# Substitutions in a minibinder against a DUF1918 domain-containing protein

The target is a DUF1918 domain-containing protein from Holothuria leucospilota.

Target sequence: MDDYSSVKPGMLVAVHCEEKEGRPFIGEVVEKNDDGDIKVQWLKGSWKGIWRHWVVKKQKYTSHIPVKSLILWDFSLTSKGKLKAKTIVELKEKYEELDEQAKNC

Starting binder sequence: QSEEEVLEEFLARVGGDGPPPSLPYFFYILREAAKVYGRNSESYKEAKRELLKRIAKNPEAKELLKEYLSGSSSASAKEKLRFIQ

Modelled complex:
């Protein structure tokens, strides 16, 4: 069961990439609106690499997304800025779940 | 609001003259389209093509998607890269 009410500013969040083996979108929640929208400051990284602020044209890459787009939240990176092994497992389980939902054609 | 209604609303907005969606939002729309239509359906493929056309019309969005996809070796990522050239 997805309880998006627990999503809060300061949390790291993840969004699925609809690509086989696609890297997730990871970001920090900056603002949560009452209408089910959140403002996220995105990080740039890879499954096994270091995640750092995503910068586009000298600006931190930020966007609004529906909270329903999240597949995982309230996790932390390692001290070196990488995804924890547990987090990678959880994300890949969500990817498999979403892939199964899309197979019915 | 049903998943189909959400998808139709997003596609109508993307088809207009407004700015393209951010990358996470673009991929969320594709995820919802895959759930509604199935990843192998013609409806999903058409929705994907329309979203990619919208991205390709905006040079900034196009370069951002190209940069993101260039880090992937998947056949799907390569197909999207070819489409937005």
């Amino acid at each position: 069961m997805d309880d998006y009410s627990s999503v809060k500013p300061g949390m790291l969040v993840a969004v699925h990439c609809e690509e086989k083996e696609g890297r997730p979108f990871i970001g920090e929640v900056v603002e949560k609106n009452d209408d089910g929208d959140i403002k996220v400051q995105w990080l740039k990284g890879s499954w096994k690499g270091i995640w750092r602020h995503w910068v586009v044209k000298k600006q931190k890459y930020t966007s609004h997304i529906p909270v329903k787009s999240l597949i995982l939240w309230d996790f932390s990176l390692t001290s070196k800025g990488k995804l924890k092994a547990k987090t990678i497992v959880e994300l890949k389980e969500k990817y498999e779940e979403l892939d199964e939902q899309a197979k019915n054609c | 609001q049903s998943e189909e209604e959400v998808l139709e609303e997003f596609l109508a907005r993307v088809g207009g003259d407004g700015p393209p969606p951010s990358l996470p939002y673009f991929f969320y729309i594709l995820r919802e389209a895959a759930k509604v239509y199935g990843r192998n359906s013609e409806s999903y493929k058409e929705a994907k093509r329309e979203l990619l056309k919208r991205i390709a019309k905006n040079p900034e969005a196009k370069e951002l998607l190209k940069e993101y996809l260039s880090g992937s070796s998947s056949a799907s990522a390569k197909e999207k890269l070819r489409f937005i050239q």

All structures, and all judgments of whether a substitution helps, harms or maintains binding, are computed rather than measured.

## P24->V, Y37->L and N40->L

Binder P24, in helix 2, rests against target F25 and W42. Binder Y37 grazes target C105, and N40 is a loop residue without a steady partner. The variant ranks far below the starting design, which remains the baseline. No reliable pose emerges, possibly because valine cannot match the fit of proline's compact ring.

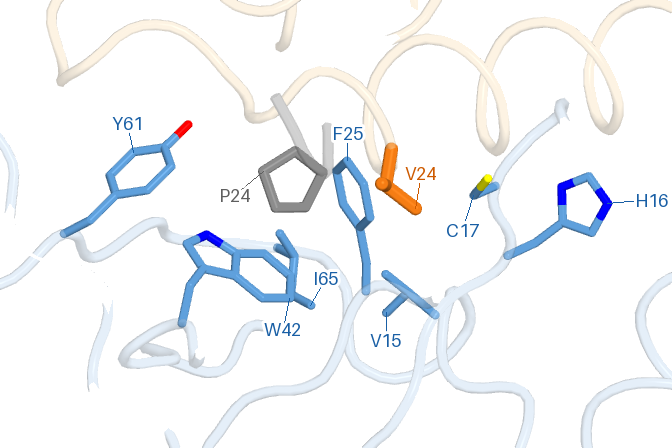
P24->V near target F25 and W42, with the old side chain gray, the new one orange and target residues blue. Throughout, dashed lines are the polar contacts of just the one model drawn; the discussion ignores those that don't recur across predictions.

## P24->W, F27->N and Y68->R

Alongside P24, binder F27 contacts target C17, E18, E19 and F25. Binder Y68, in helix 4, lies against target C17, R23 and F25 and hydrogen-bonds to R23. Predicted affinity falls sharply, and the binder's placement becomes uncertain. Losing both rings probably uncovers a nonpolar patch, while the new arginine may repel target R23.

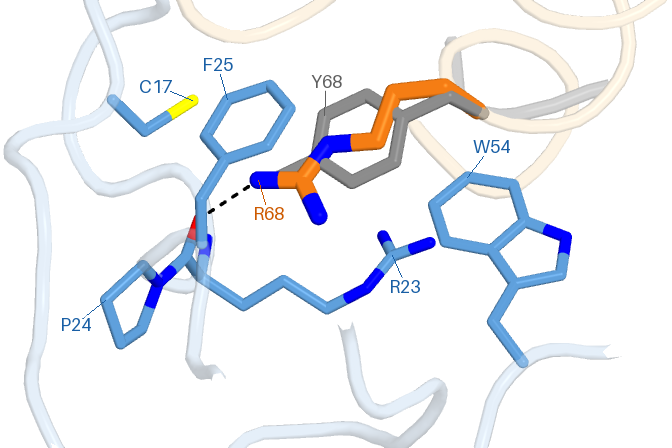
Y68->R beside target C17, R23 and F25.

## R31->Y, R39->P and L64->W

Binder R31 touches target H16, S69 and L98 and hydrogen-bonds to the K68 and S69 backbone. Binder R39 forms salt bridges with target E18 and D99 and a backbone hydrogen bond with A102, while binder L64 meets target W54 and Y61. Computed binding goes down steeply, leaving no dependable pose. Removing positive charge from this acidic target is a plausible cause.

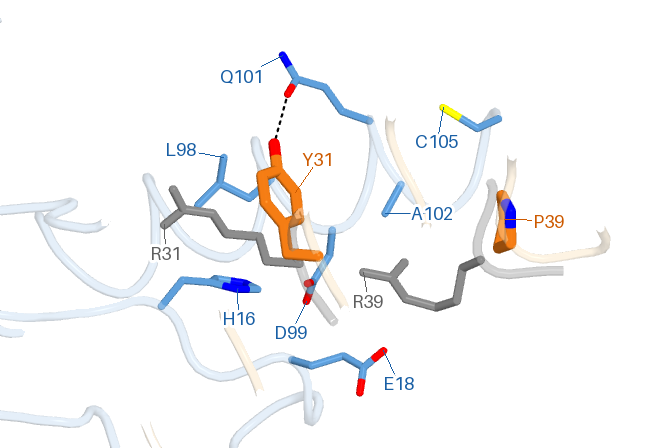
R31->Y and R39->P near target H16, E18, L98 and D99.

## N40->F and L64->W

The tryptophan substitution at binder L64, beside target W54 and Y61, now accompanies one at the unengaged N40. This variant ranks lower than the baseline. Binder F40 reaches target N104 and C105, but binder R39 loses its bond to target A102. Binder W64 touches target V56 and Y61 and gives up W54, suggesting that it fits less well than leucine.

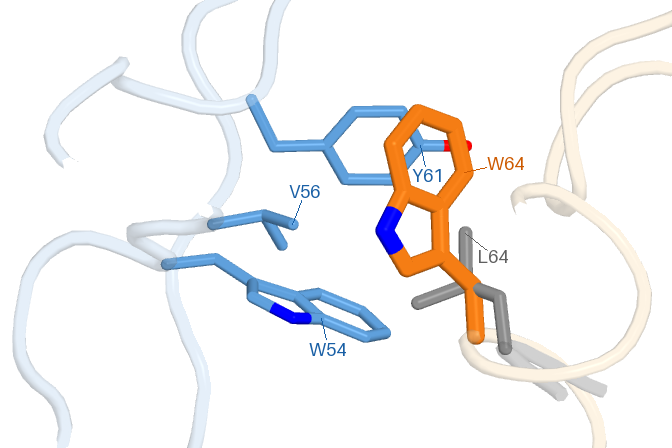
L64->W among target W54, V56 and Y61.

## Y28->H and R31->K

Both positions lie in binder helix 2, where Y28 covers target P66 and S69, and R31 bonds to the target backbone. Predicted affinity falls. Binder H28 retains only target S69, and binder K31 keeps target H16 and L98 without the backbone bonds. The R39 bond to target A102 also disappears. Lysine preserves the charge, so arginine's hydrogen-bonding geometry may matter, as may tyrosine's larger ring.

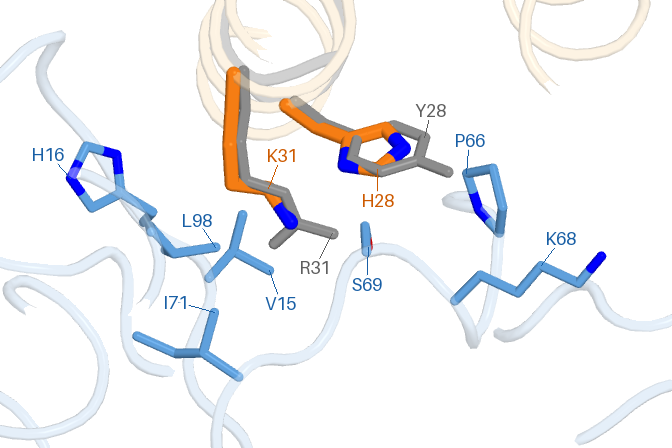
R31->K and Y28->H near target H16, P66, K68, S69 and L98.

## Y37->F, S41->G and Y44->L

These binder residues are peripheral: Y37 brushes target C105, Y44 in helix 3 brushes target E18, and S41 has no lasting contact. The variant ranks much lower and cannot be placed reliably. The contacts do not explain this, although the substitutions could disturb the binder's own fold.

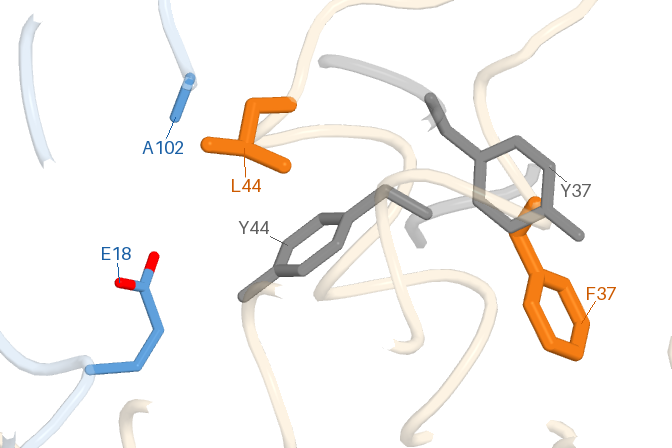
Y44->L and Y37->F laid onto the earlier design's pose, with target E18 and A102.

## L23->E, N40->M and S74->R

Binder L23 sits against target F25 and W54, with its backbone bonded to Y61. Binder S74 hydrogen-bonds to target E19, and N40 is free. Computed binding goes down heavily, with no trustworthy pose. Burying glutamate against aromatic rings is a likely penalty, though it is not tested alone.

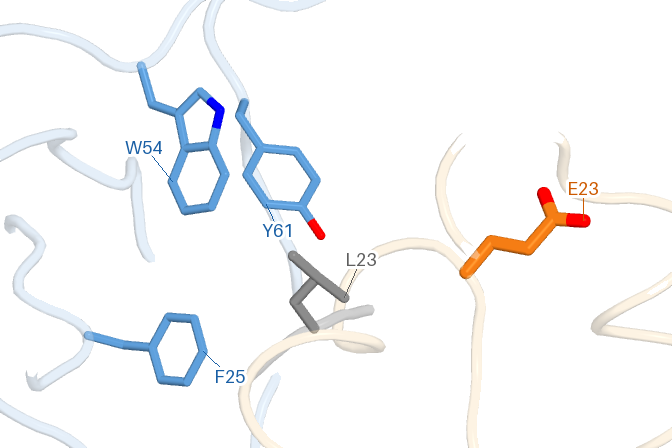
L23->E laid onto the earlier design's pose, with target F25, W54 and Y61.

## F27->Y and Y68->F

This variant adds a hydroxyl to binder F27, next to target E19, and removes one from binder Y68, which bonds to target R23. It ranks higher and becomes the baseline, carrying both substitutions forward.

Binder Y27 keeps the earlier ring contacts and adds a hydrogen bond to target E19. Binder F68 loses the R23 bonds but gains target W54. Binder K80 adds a salt bridge to target E18, while L30 and K35 loosen their contacts. The hydroxyl seems better placed beside the acidic loop than near the aromatic patch, but the two effects cannot be separated.

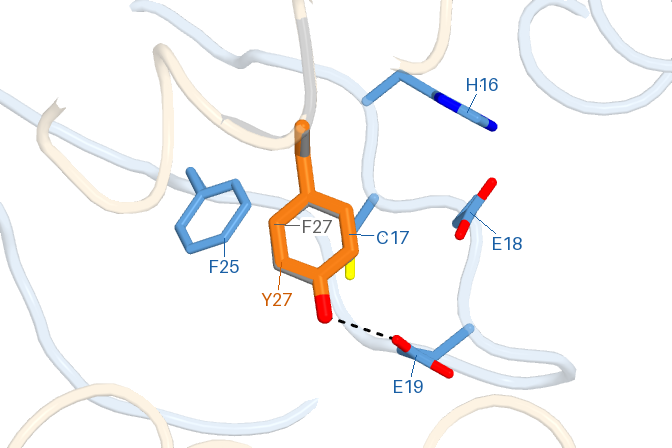
F27->Y beside target C17, E18, E19 and F25.

## S22->Y and L64->V

Binder S22, in the loop before helix 2, hydrogen-bonds to target S63, and binder L64 contacts target W54 and Y61. Predicted affinity falls far below the baseline, and the pose is unresolved. Tyrosine may crowd the serine's site, while valine is shorter than leucine and less suited to a helix.

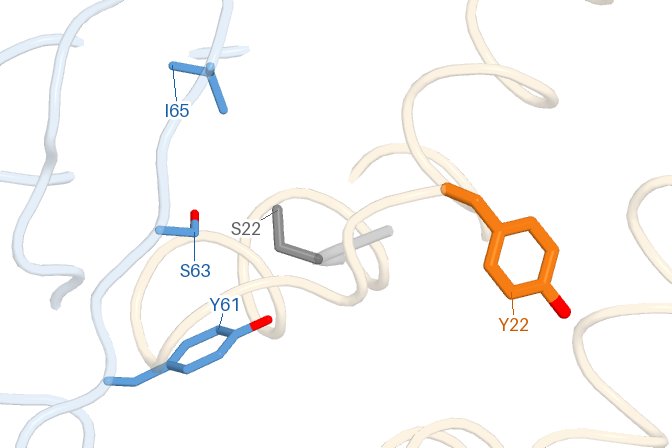
S22->Y laid onto the earlier design's pose, with target Y61, S63 and I65.

## Y27->N, Y37->Q and L64->A

Binder Y27 spans target C17, E18, E19 and F25, binder L64 adjoins target W54 and Y61, and Y37 is marginal. The variant ranks far lower, without a credible pose. The smaller side chains at 27 and 64 probably leave gaps over the target's nonpolar surface.

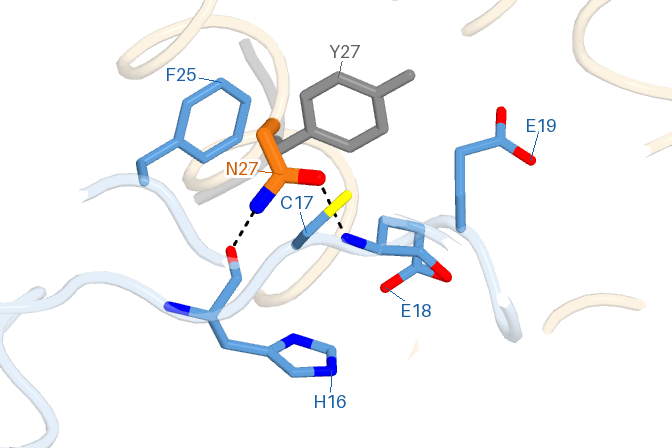
Y27->N near target C17, E18, E19 and F25.

## L23->W and P24->M

Together, binder L23 and P24 cover target F25, W42 and W54. Computed binding goes down sharply, and no convincing placement is found. Both replacements are hydrophobic but larger, which suggests that shape matters here as well as nonpolar character.

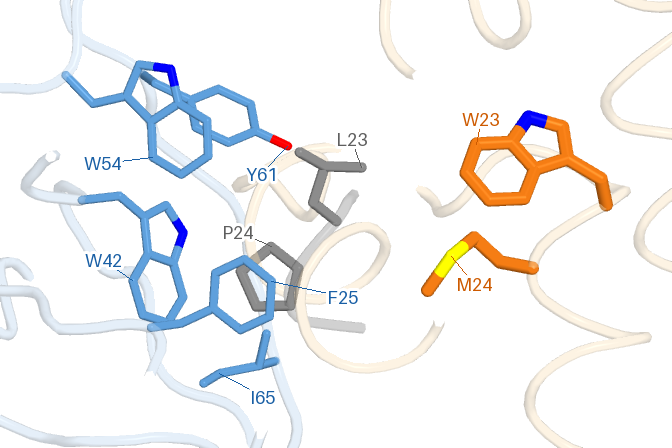
P24->M and L23->W laid onto the earlier design's pose, with target F25, W42 and W54.

## K35->A, E60->D and K80->Q

Binder K35 skims target Q101 and C105, binder E60 touches target K57, and binder K80 pairs with target E18 and E19. Predicted affinity is essentially unchanged, and the baseline is retained. Binder A35 stays marginal, D60 forms a salt bridge with target K57, and Q80 hydrogen-bonds to target E19. Binder Y27 loses its E19 hydrogen bond, while L64 gains target V56 and F68 trades target R23 for K20. Gains and losses may cancel.

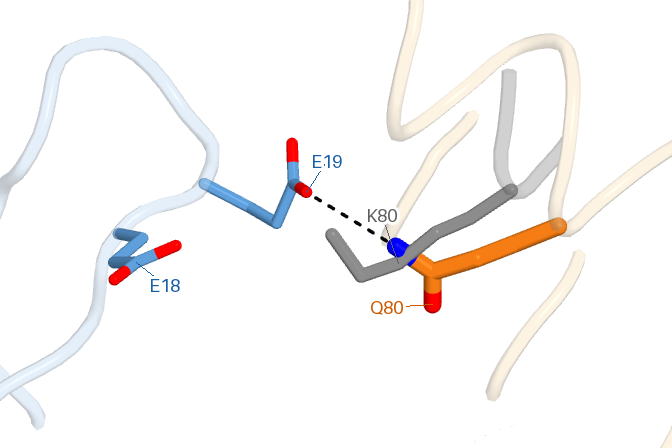
K80->Q beside target E18 and E19.

## E3->R, K35->A and S72->L

Binder E3, in helix 1, has no stable target contact, K35 is peripheral, and loop residue S72 only grazes target E19. Computed binding goes up, and all three substitutions enter the baseline.

Binder R3 hydrogen-bonds to target Q101, and binder L72 lies along target E19 and E21. Binder S73 gains a bond to target E21, L64 gains target V56, and F68 loses target R23. Since A35 remains marginal, the benefit more likely comes from reversing a negative charge or from leucine covering the glutamates' aliphatic stems, though neither is isolated.

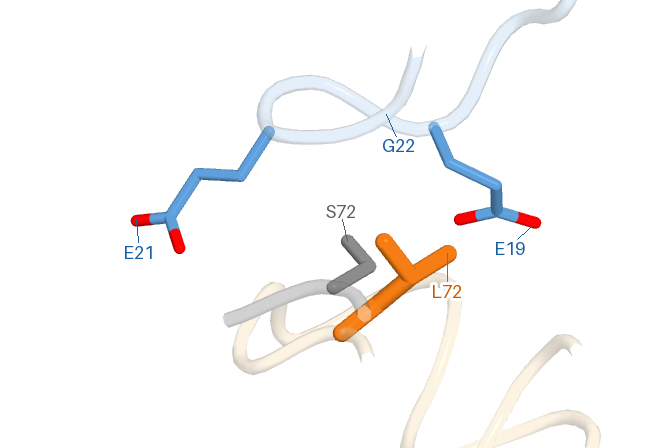
S72->L beside target E19, E21 and G22.

## Y28->W and L64->I

In this baseline, binder Y28 contacts target P66, K68 and S69, and binder L64 contacts target W54, V56 and Y61. The variant ranks lower. Binder I64 keeps the same partners, but W28 loses target K68. Binder R3, R31 and K80 also lose polar links to target Q101, S69 and E18, respectively. Even these conservative substitutions may shift the helices enough to weaken bonds elsewhere.

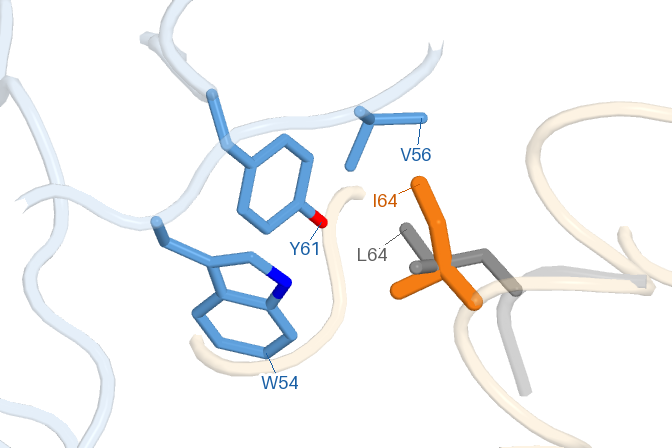
L64->I among target W54, V56 and Y61.

## R3->Y, Y27->H and L69->Y

Binder R3 and Y27 hydrogen-bond to target Q101 and E19, respectively, while binder L69 scarcely reaches E19. Predicted affinity falls steeply. Binder Y3 has no steady partner, and Y69 remains marginal. Binder H27 bonds to the target E18 backbone but loses E19, and the links from binder S73 to target E21 and binder K80 to target E18 vanish. A weaker hold on the acidic loop probably contributes.

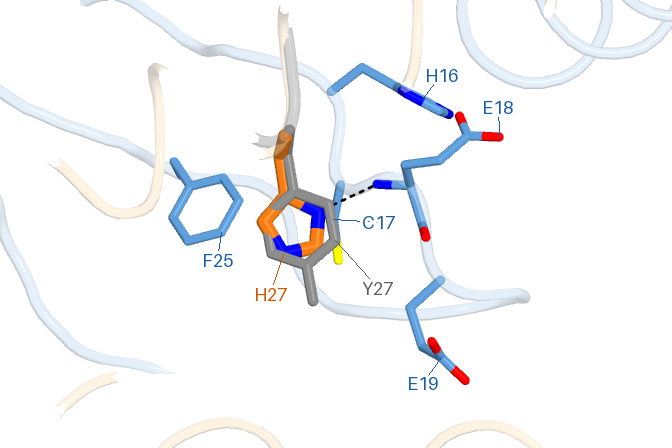
Y27->H near target C17, E18, E19 and F25.

## R13->E, Y28->E and L64->Q

Binder R13 makes no steady target contact, whereas Y28 covers target P66, K68 and S69, and L64 covers target W54, V56 and Y61. The variant ranks far below the baseline and has no reliable pose. Polar side chains probably suit these packing sites poorly, and the added negative charge may repel the acidic target.

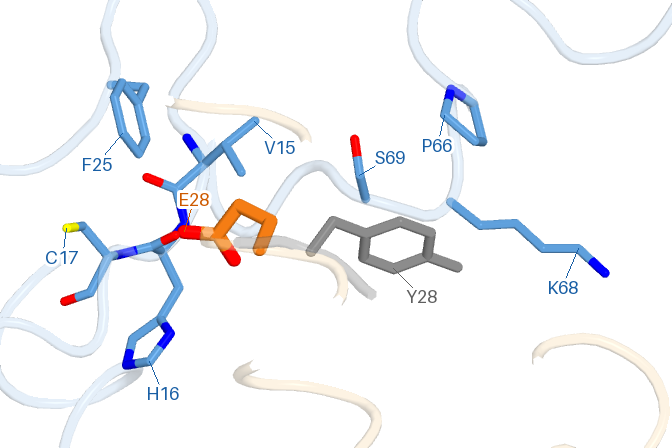
Y28->E laid onto the earlier design's pose, with target P66, K68 and S69.

## P24->L and R31->E

Binder P24 contacts target F25 and W42, while binder R31 touches target H16 and L98 and bonds to the S69 backbone. Computed binding goes down by a large margin, and the binder adopts a different pose. Binder L24 only brushes target Y61, and E31 has no steady partner. Leucine may not fit proline's site, and glutamate cannot donate arginine's hydrogen bond.

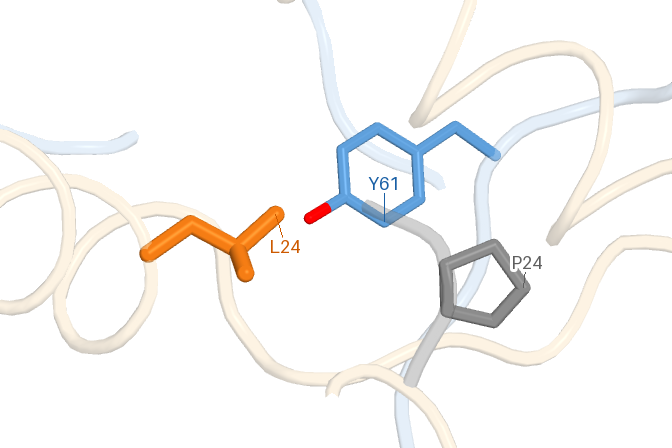
P24->L near target Y61, with the old binder laid onto the new pose.

## Final design and interface preferences

The best design carries E3->R, F27->Y, K35->A, Y68->F and S72->L. It ranks far higher than the start, and its interface is predicted with confidence.

Final binder sequence: QSREEVLEEFLARVGGDGPPPSLPYFYYILREAAAVYGRNSESYKEAKRELLKRIAKNPEAKELLKEFLSGLSSASAKEKLRFIQ

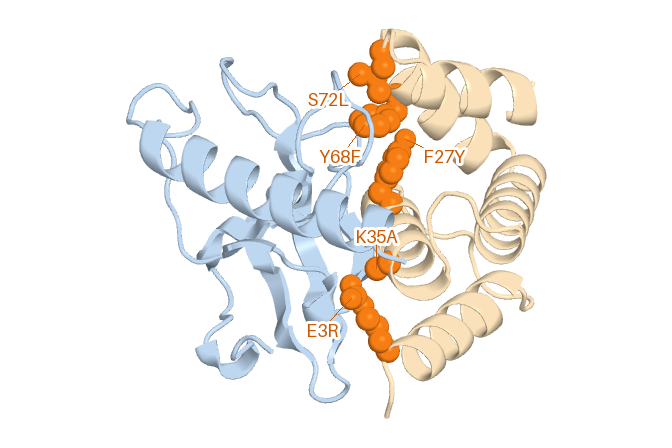
The final complex, with the target pale blue, the binder pale orange and side chains that differ from the start as orange spheres.

The predictions favor a closely fitted nonpolar core, with binder L23, P24, L64 and F68 covering the target patch formed by F25, W42, W54, V56 and Y61. In helix 2, they favor tyrosine at 27 beside target C17 and E19, tyrosine at 28 over target P66, and arginine at 31 bonding to the target backbone.

Around this core, the target's acidic loop of E18, E19 and E21 is served by positive side chains at binder R39 and K80, hydrogen-bonding serines at 73, 74 and 76, and leucine at 72. Binder R3 adds a bond to target Q101.

The predictions disfavor resizing the core residues, placing charged or small polar groups among them, and replacing R31. Every variant that alters binder L23, P24, Y28, R31 or L64 ranks lower, although substitutions always come in groups, so these preferences for single positions remain inferences.